# Substitutions in an antibody Fv modelled against a cupin domain

The starting design is an antibody Fv that sits across a Cupin type-2 domain-containing protein, engaging it with both heavy (HC) and light (LC) chains.

Target: MHENKKNLLDGSIAQYNDTAVPKIPVFAGNDITSEVYYFKPNQVLNAHRHPNGEQIFVFLKGEGKMKLGEHECDVKNGDTVFVPTGEWHEITNGSNEEMVAVQITKINAGAEYRG

Starting design: VH: EVQLQESGPSLVKPSQTLSLTCSVTGDSISNGYWSWIRKFPGNKLEYMGYILDGRSALYHPSLKSRISITRDTSKNQYYLQLNSVTTEDTATYYCASLNLDVWGAGTTVTVSS VL: DIVLTQSPATLSVTPGDSVSLSCRASQSISPELHWYQQKSHESPRLLIKYVKDLESGIPSRFSGSGSGTDFTLSINSVETEDFGMYFCQQRDDHLATFGGGTKLEIK

The predicted pose of the binder on its target:
């Protein structure tokens, strides 16, 4: 049970980078995977999509914006967002504070980036 | 300073299981995620997979049916098992941190009858 | 699957020359493109992370650039200790992918 639980807000696995948002694995199973993202102010998880899988994002700390397809909405801690297979999405920390989001994704979902 | 060292056989016969150990010093393996990589003759690198914890591992799709990566936190070691090897599995095997910023010295394994 | 194609396969130079090594991705990738050096009888060594960020202890003659599908490692004034293999690497969907490598050798 201890290995199946992680606290993503106590700093134990947190990583920040000035150039890009690091993609930090949380869990990998037979059916799903999970990554966590630690955003400095003004950082962007660049637009991408998963051609072979669905995804859920959960915002754990801070606030920002999420673009999903052609639509954009504000996101904050407590928000949960479903990303359909193949849907383009981008997450921006437009605030002056750190933002933390975790995602759960179908295994082998792949990724495509606009560049 | 984190250091990694591979150990195991240098020669394995076809159809057998290749078993390698990575010994980690300078930090607890519970504090990170750990990878296996191999380099084939001809200098091609292949990322084989990594382990996040005692039961969570992710593997290269071409290896998924015959690979297992496990760990033992009490020994501060993690392991590679590769079943049903062929001569095409001849390579230098490396253990490394997830971000591939710390690597072991590598161990060369030849698969030959 | 994403394929990283490195060119040229071999680059022969004289110390003091400046060189560029190419890494092309089969599709656009995130800026998580990293460069490694491997000298004879050594493990790979991280040189540059996130396209352009020099790893601690790496000489400033190394630099990285690029975006999308096209990435470059540049070495300004090659030194004798720079000869060896160079690999680009990206990580997508938890798994790393390496390019086929460029061998930098003395002319």
């Amino acid at each position: 049970m201890h290995e199946n639980k992680k606290n993503l807000l106590d700093g134990s696995i947190a990583q920040y980078n000035d150039t890009a948002v690091p993609k930090i694995p949380v869990f990998a199973g037979n059916d799903i995977t999970s990554e966590v993202y630690y955003f400095k102010p003004n950082q962007v998880l660049n637009a991408h999509r998963h051609p072979n899988g669905e995804q859920i994002f959960v915002f754990l700390k801070g606030e920002g914006k999420m673009k999903l397809g052609e639509h954009e909405c504000d996101v904050k801690n407590g928000d949960t967002v479903f990303v359909p297979t193949g849907e383009w999405h981008e997450i921006t920390n437009g605030s002056n504070e750190e933002m933390v989001a975790v995602q759960i994704t179908k295994i082998n979902a792949g990724a495509e980036y606009r560049g | 300073e984190v250091q990694l060292q591979e150990s195991g056989p240098s020669l394995v016969k076809p159809s057998q299981t290749l078993s390698l150990t990575c010994s980690v010093t300078g930090d607890s393996i519970s504090n990170g995620y750990w990878s296996w990589i191999r380099k084939f003759p001809g200098n091609k690198l292949e990322y084989m997979g990594y382990i996040l914890d005692g039961r969570s591992a992710l593997y290269h799709p071409s290896l998924k049916s015959r690979i297992s990566i496990t760990r033992d936190t009490s020994k501060n070691q993690y392991y590679l098992q590769l079943n049903s090897v062929t001569t095409e599995d001849t390579a230098t095997y490396y253990c490394a941190s997830l971000n591939l910023d710390v690597w072991g010295a590598g161990t060369t394994v030849t698969v030959s009858s | 699957d994403i394929v990283l194609t490195q060119s040229p396969a071999t680059l022969s130079v004289t110390p003091g020359d400046s060189v560029s090594l190419s890494c092309r991705a089969s599709q656009s990738i995130s800026p998580e493109l990293h460069w490694y050096q491997q000298k004879s009888h050594e493990s790979p060594r991280l040189l540059i992370k996130y396209v352009k960020d020099l790893e601690s202890g790496i000489p400033s003659r190394f630099s990285g650039s690029g975006s999308g599908t096209d990435f470059t490692l540049s070495i300004n004034s090659v030194e004798t200790e720079d000869f060896g293999m160079y690999f680009c690497q990206q990580r997508d969907d938890h798994l790393a992918t390496f390019g086929g490598g460029t061998k930098l050798e003395i002319k």

Numbering is sequential along each chain, and residues without HC or LC belong to the target. HC CDR-H2 covers the P25–A28 strand and approaches E3. LC CDR-L1 meets K23 and Y113, CDR-L2 lies against N17–A20, and CDR-L3 reaches K23, T33, E35 and G110.

All structures and binding changes come from a model's assessment of each interface and are computed, not measured. Each variant is compared with the baseline, the best design so far, and its substitutions are discarded unless stated otherwise.

## 1. HC Y50H, HC S56T, LC Q27R, LC D93F

In silico, this variant's affinity declines sharply from the baseline. HC H50 loses the packing on P25, and LC F93 trades a hydrogen bond to the G110 backbone for packing on A111. HC T56 keeps its bond to A28, and LC R27 stays peripheral. The pose shifts and bonds to K6 and K23 disappear, suggesting widespread disruption.

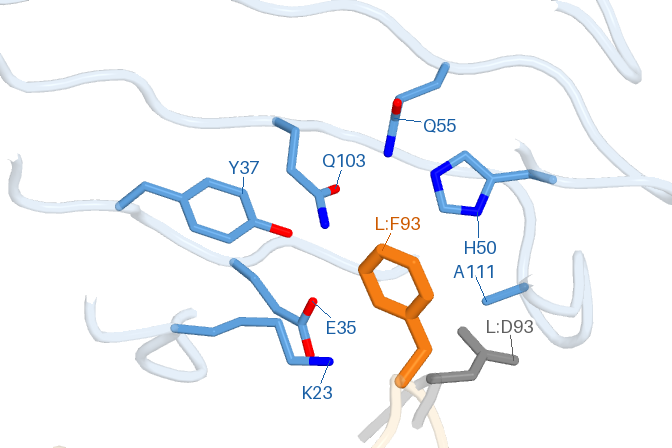
LC D93F near K23, E35 and A111, with the old side chain gray, the new one orange and target residues blue. Each close-up shows one of several predicted models, with close polar atoms joined by dashes; the discussion ignores those that don't recur across predictions.

## 2. HC G54E, HC S56I, LC Y50W

These substitutions are likely very detrimental to binding. No reliable pose emerges, so the cause is uncertain. HC G54 and HC S56 previously hydrogen-bonded to E3 and A28, while LC Y50 packed on N17, T19 and A20, where tryptophan may be too bulky.

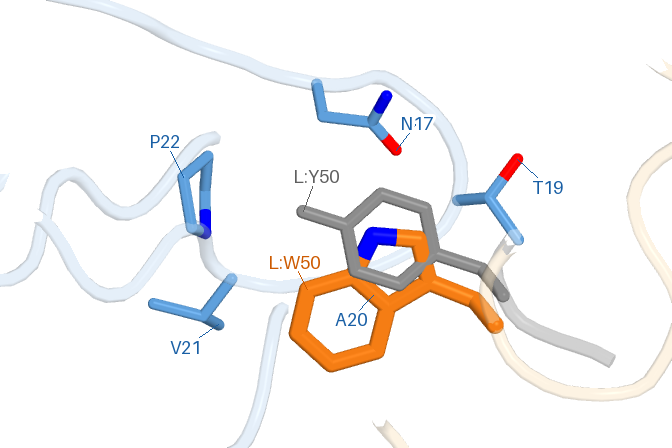
LC Y50W with N17, T19, A20 and P22.

## 3. HC D53L, HC L58V, LC D53E

With these substitutions, predicted binding appears diminished. HC L53 removes a negative charge near E3 and packs on K6, while LC E53 bonds to N17 as well as T19. However, the shorter HC V58 only grazes A28, and this lost packing may outweigh the gains.

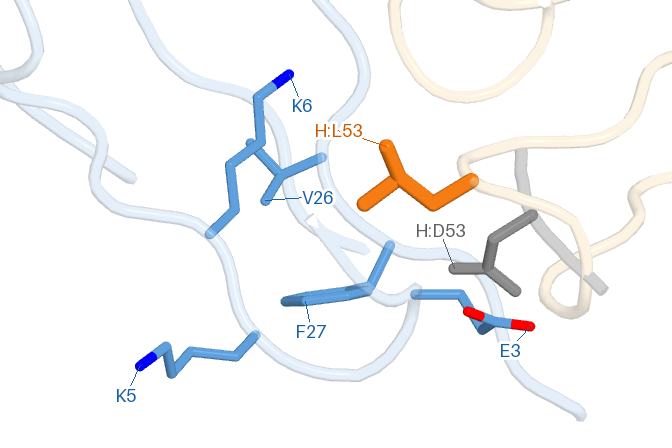
HC D53L with E3, K6 and F27.

## 4. HC Y33H, HC L58F, HC L98F

Computed affinity is on par with the baseline. HC H33 loses the bond to K6 but still holds P25, and the phenylalanines at HC 58 and 98 preserve the packing on A28 and P25. These hydrophobic contacts seem to accept larger side chains.

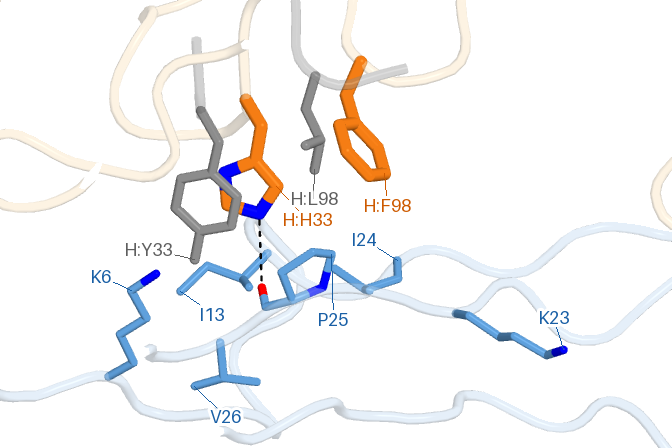
HC Y33H and HC L98F with K6 and P25.

## 5. HC S56I, LC D53Q, LC H94Y

This combination is likely detrimental to binding. HC I56 loses the hydrogen bond to the A28 backbone, and LC Q53 bonds to N17 instead of T19. LC Y94 still packs on E35 but gives up histidine's bond to it and the contact with T33. The polar losses plausibly add up.

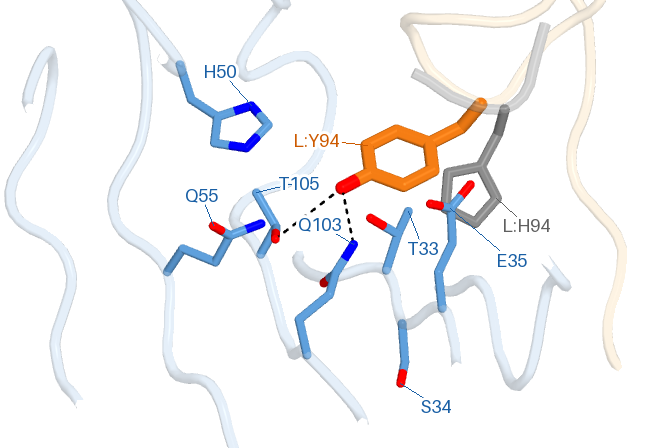
LC H94Y with T33 and E35.

## 6. HC Y33P, LC P31H

Modelled binding appears unaffected. HC P33 abandons K6 and P25, and LC H31 remains marginal. New LC backbone bonds to K23 and Y113 may compensate, but the tyrosine seems less essential than its contacts suggest.

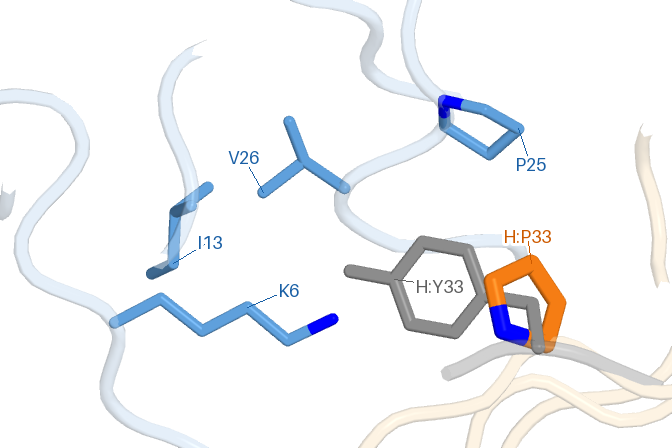
HC Y33P with K6 and P25.

## 7. HC Y33D, HC A57V, LC D93N

In silico, affinity falls below the baseline. HC D33 leaves the target, as proline did, and HC V57 hardly reaches A28. LC N93 loses its hold on G110, while LC S30 and LC R91 lose their bonds to K23. Given variant 6, the LC losses or the new charge at HC 33 may matter more than the missing tyrosine.

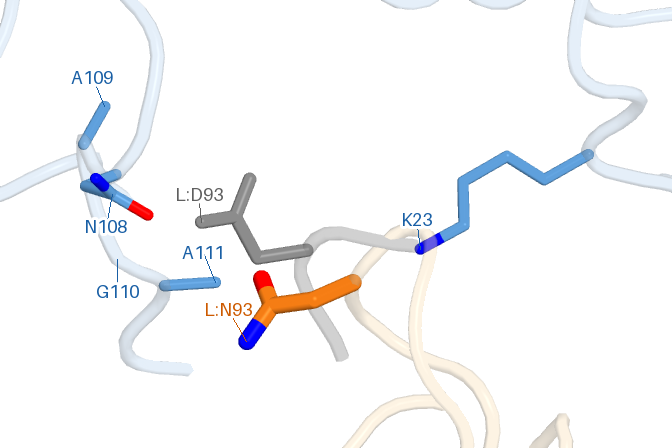
LC D93N with K23, G110 and A111.

## 8. HC L52A, LC S28D, LC E32L

These substitutions are predicted to be strongly detrimental, and the Fv cannot be placed with confidence. HC L52A shortens a side chain that covered P25–F27, LC S28D puts a charge by Y113, and LC E32L removes an acid beside K23. Any could contribute.

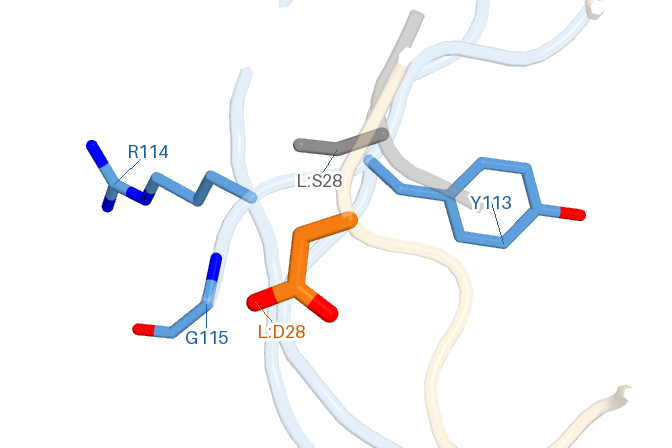
LC S28D with Y113, R114 and G115.

## 9. HC G54E, LC D93E

Predicted binding appears unchanged. HC E54 replaces a backbone bond to E3 with a nearby like charge, apparently at little cost, so it probably does not explain variant 2 alone. LC E93 keeps the G110 bond and packing, suggesting that either acid fits.

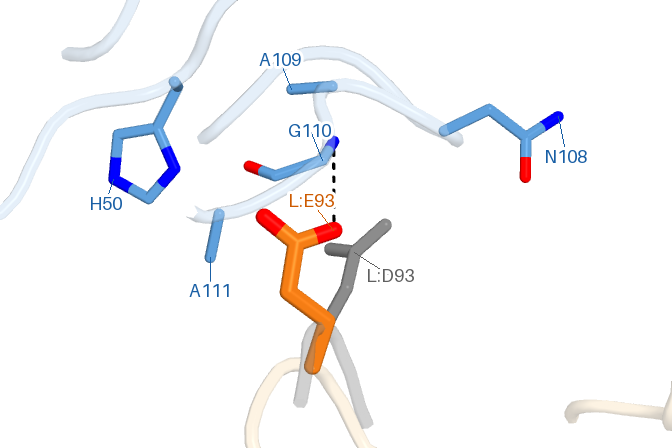
LC D93E with G110 and A111.

## 10. LC I29F, LC R91Q, LC D93K

Computed affinity drops relative to the baseline. LC Q91 loses the bond to the K23 backbone, LC K93 leaves G110, and LC F29 stays at the edge of Y113. LC H94 also stops packing on T33 and E35, so a loosened CDR-L3 is a plausible cause.

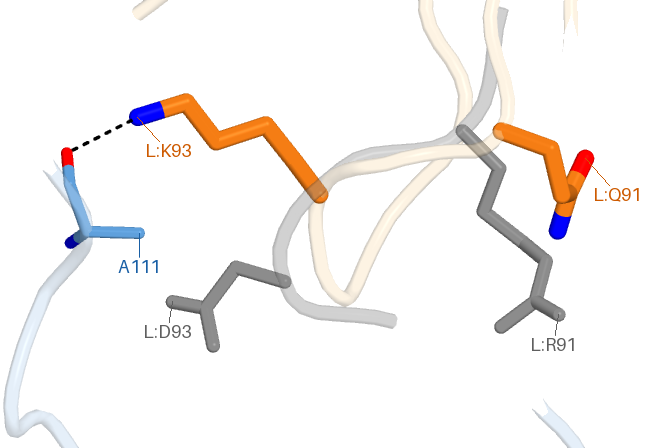
LC D93K and LC R91Q with A111, the old binder overlaid on the new pose.

## 11. HC N99Q, LC R91Y

This pair is likely beneficial for binding. The longer HC Q99 turns a glancing contact with Q15 into a hydrogen bond. LC Y91 replaces arginine's bond to the K23 backbone with packing on K23 and a bond to E35, roles that suit a ring bearing a hydroxyl. Although HC Y33 releases K6 and HC L98 releases P25, both substitutions enter the baseline.

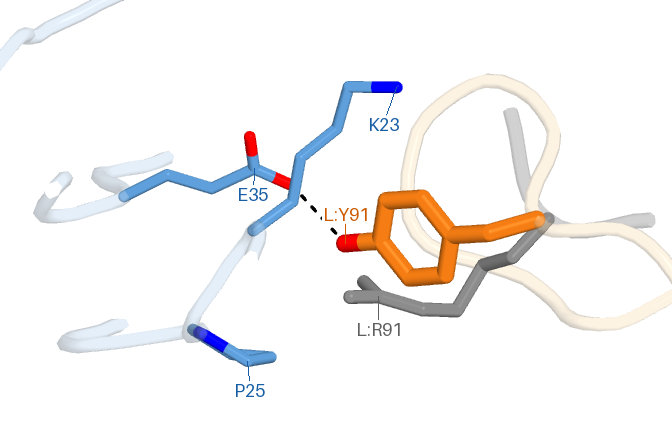
LC R91Y with K23, P25 and E35.

## 12. LC S30Y, LC Y50V, LC K52Y

Modelled binding appears weakened. LC Y30 packs broadly from A20 to Y113 but loses serine's bond to K23, and LC Y52 settles on T19. LC V50 gives up N17 and A20, while CDR-L1 loses bonds to A111 and G115. The added aromatic surface apparently fails to compensate.

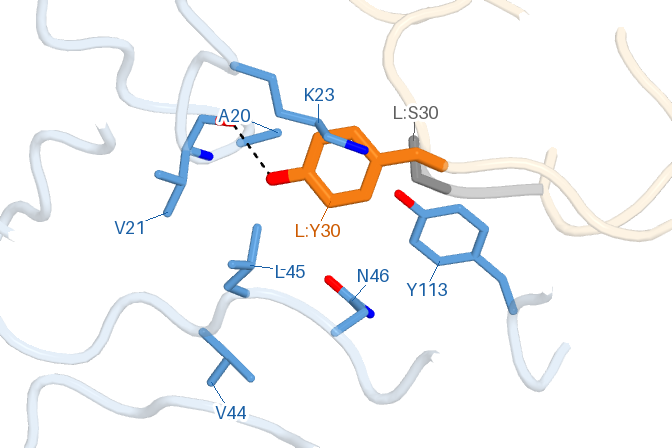
LC S30Y with A20, K23, N46 and Y113.

## 13. HC Y33H, HC R55E, LC K49T

In silico, affinity falls far below the baseline. HC H33 slackens on P25, and HC E55 and LC T49 lose already faint contacts. Bonds to T19, A111 and G115 vanish, while HC D53 gains a salt bridge to K6. The substituted residues' contacts hardly explain so large a drop.

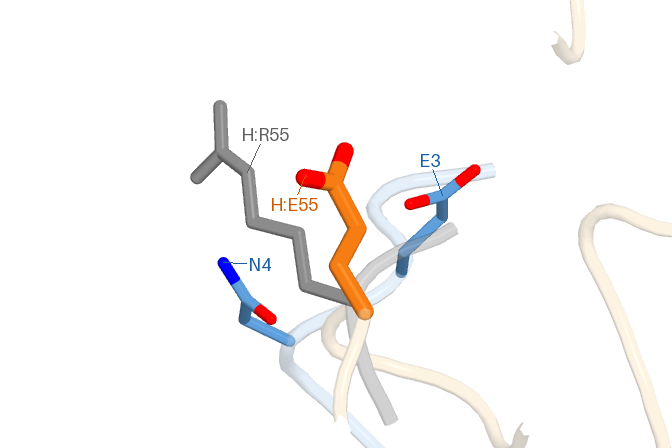
HC R55E with E3 and N4.

## 14. HC S56R, LC Y50H, LC H94L

These substitutions are likely unfavorable for binding. HC R56 exchanges its A28 bond for packing on A28 and G29. LC H50 bonds to N17 and moves from T19 to P22, and LC L94 adds P25 to its contacts. Elsewhere, HC Y50 leaves P25 and LC S30 loses its K23 bond, which may offset the gains.

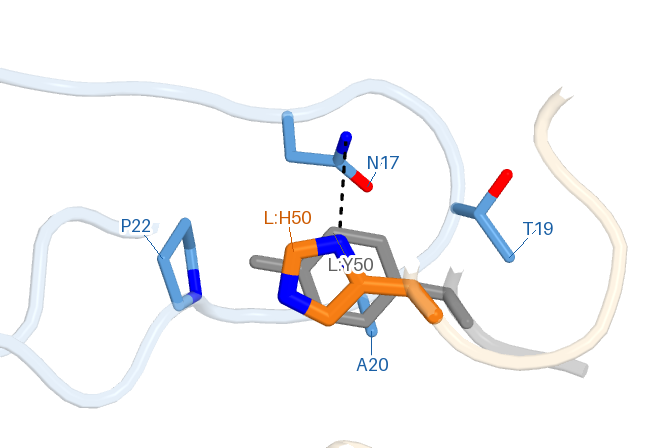
LC Y50H with N17, T19, A20 and P22.

## 15. HC G54P, HC R55G, LC S28F, LC E32D

Predicted binding appears enhanced. HC P54 trades the E3 bond for packing on F27, and HC G55 makes no contact. Together they may reshape the turn, as HC D53 now forms a salt bridge with K6. LC F28 replaces a bond to G115 with packing along Y113–G115, and the shorter LC D32 forms a salt bridge with K23. All four are carried forward, their separate contributions unresolved.

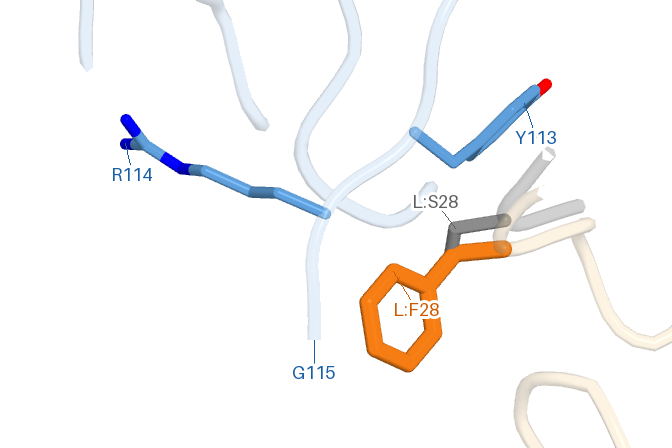
LC S28F with Y113, R114 and G115.

## 16. HC S30T, HC G32D, LC D53E

Computed affinity improves over the baseline. HC T30 gains a backbone hydrogen bond to K6, the only new contact. HC D32 stays off the target, and LC E53 retains aspartate's bonds to N17 and T19. The gain may reflect better positioning of CDR-H1, and all three join the baseline.

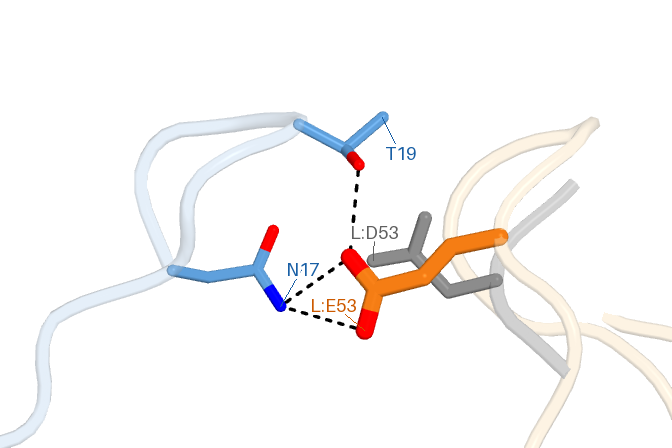
LC D53E with N17 and T19.

## 17. LC I29F, LC E53Y

This pair is likely neutral for binding. LC F29, marginal in variant 10, now packs among K23, L45, N46, H48 and Y113. LC Y53 forfeits the bonds to N17 and T19, and the HC loosens at K6. Gains and losses may cancel.

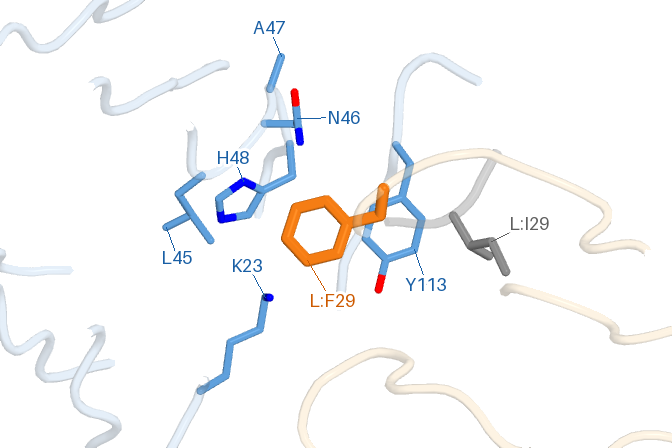
LC I29F with K23, L45, N46, H48 and Y113.

## 18. HC L58M, LC P31D, LC Y91I, LC D92N

Modelled binding appears reduced. HC M58 adds T33 to its contacts, LC N92 reaches Y113, and LC D31 remains peripheral. LC I91 loses E35 and only brushes K23, while LC S30 and LC D32 also lose contacts with that lysine. Its weakened enclosure is a plausible cause.

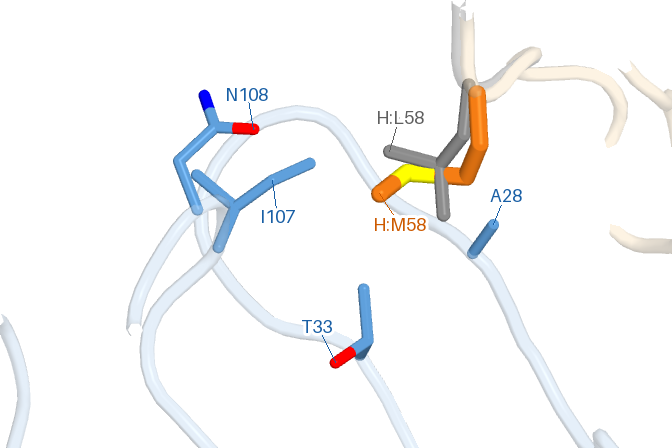
HC L58M with A28, T33 and I107.

## Final design and target preferences

Variant 16 is the best overall, with a confidently modelled interface and far better predicted binding than the start. It carries HC S30T, G32D, G54P, R55G and N99Q, and LC S28F, E32D, D53E and R91Y.

Final design: VH: EVQLQESGPSLVKPSQTLSLTCSVTGDSITNDYWSWIRKFPGNKLEYMGYILDPGSALYHPSLKSRISITRDTSKNQYYLQLNSVTTEDTATYYCASLQLDVWGAGTTVTVSS VL: DIVLTQSPATLSVTPGDSVSLSCRASQFISPDLHWYQQKSHESPRLLIKYVKELESGIPSRFSGSGSGTDFTLSINSVETEDFGMYFCQQYDDHLATFGGGTKLEIK

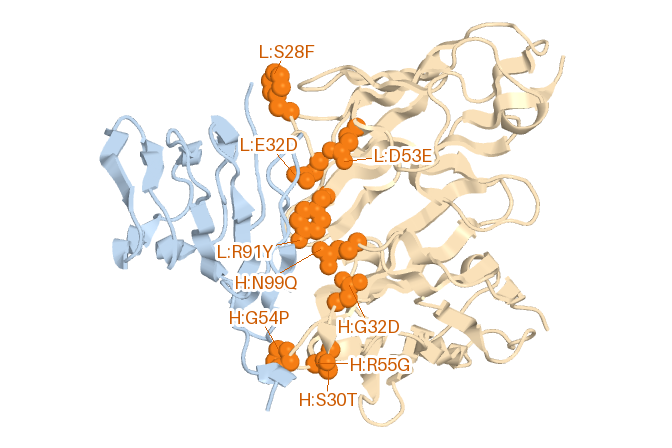
The final complex, with the target pale blue, the binder pale orange and side chains that differ from the start as orange spheres.

Because substitutions came in groups, preferences at single positions are inferences. The predictions favor enclosing K23 with an acid at LC 32, serine at LC 30 and tyrosine at LC 91, which also bonds to E35. They favor hydrophobic cover of P25–A28 by HC L52, HC P54 and HC L58, with HC D53 pairing with K6 and HC R71 with E3. Elsewhere, they favor an aromatic ring at LC 28 against Y113–G115, tyrosine at LC 50 and an acid at LC 53 by N17 and T19, an acid at LC 93 by G110, and histidine at LC 94 by T33 and E35.

The predictions disfavor variants that shorten the leucines at HC 52 or 58, enlarge HC S56, remove the acid at LC 93, or replace LC Y50 or LC H94. Extra packing tends not to pay when established polar contacts are lost with no others to replace them.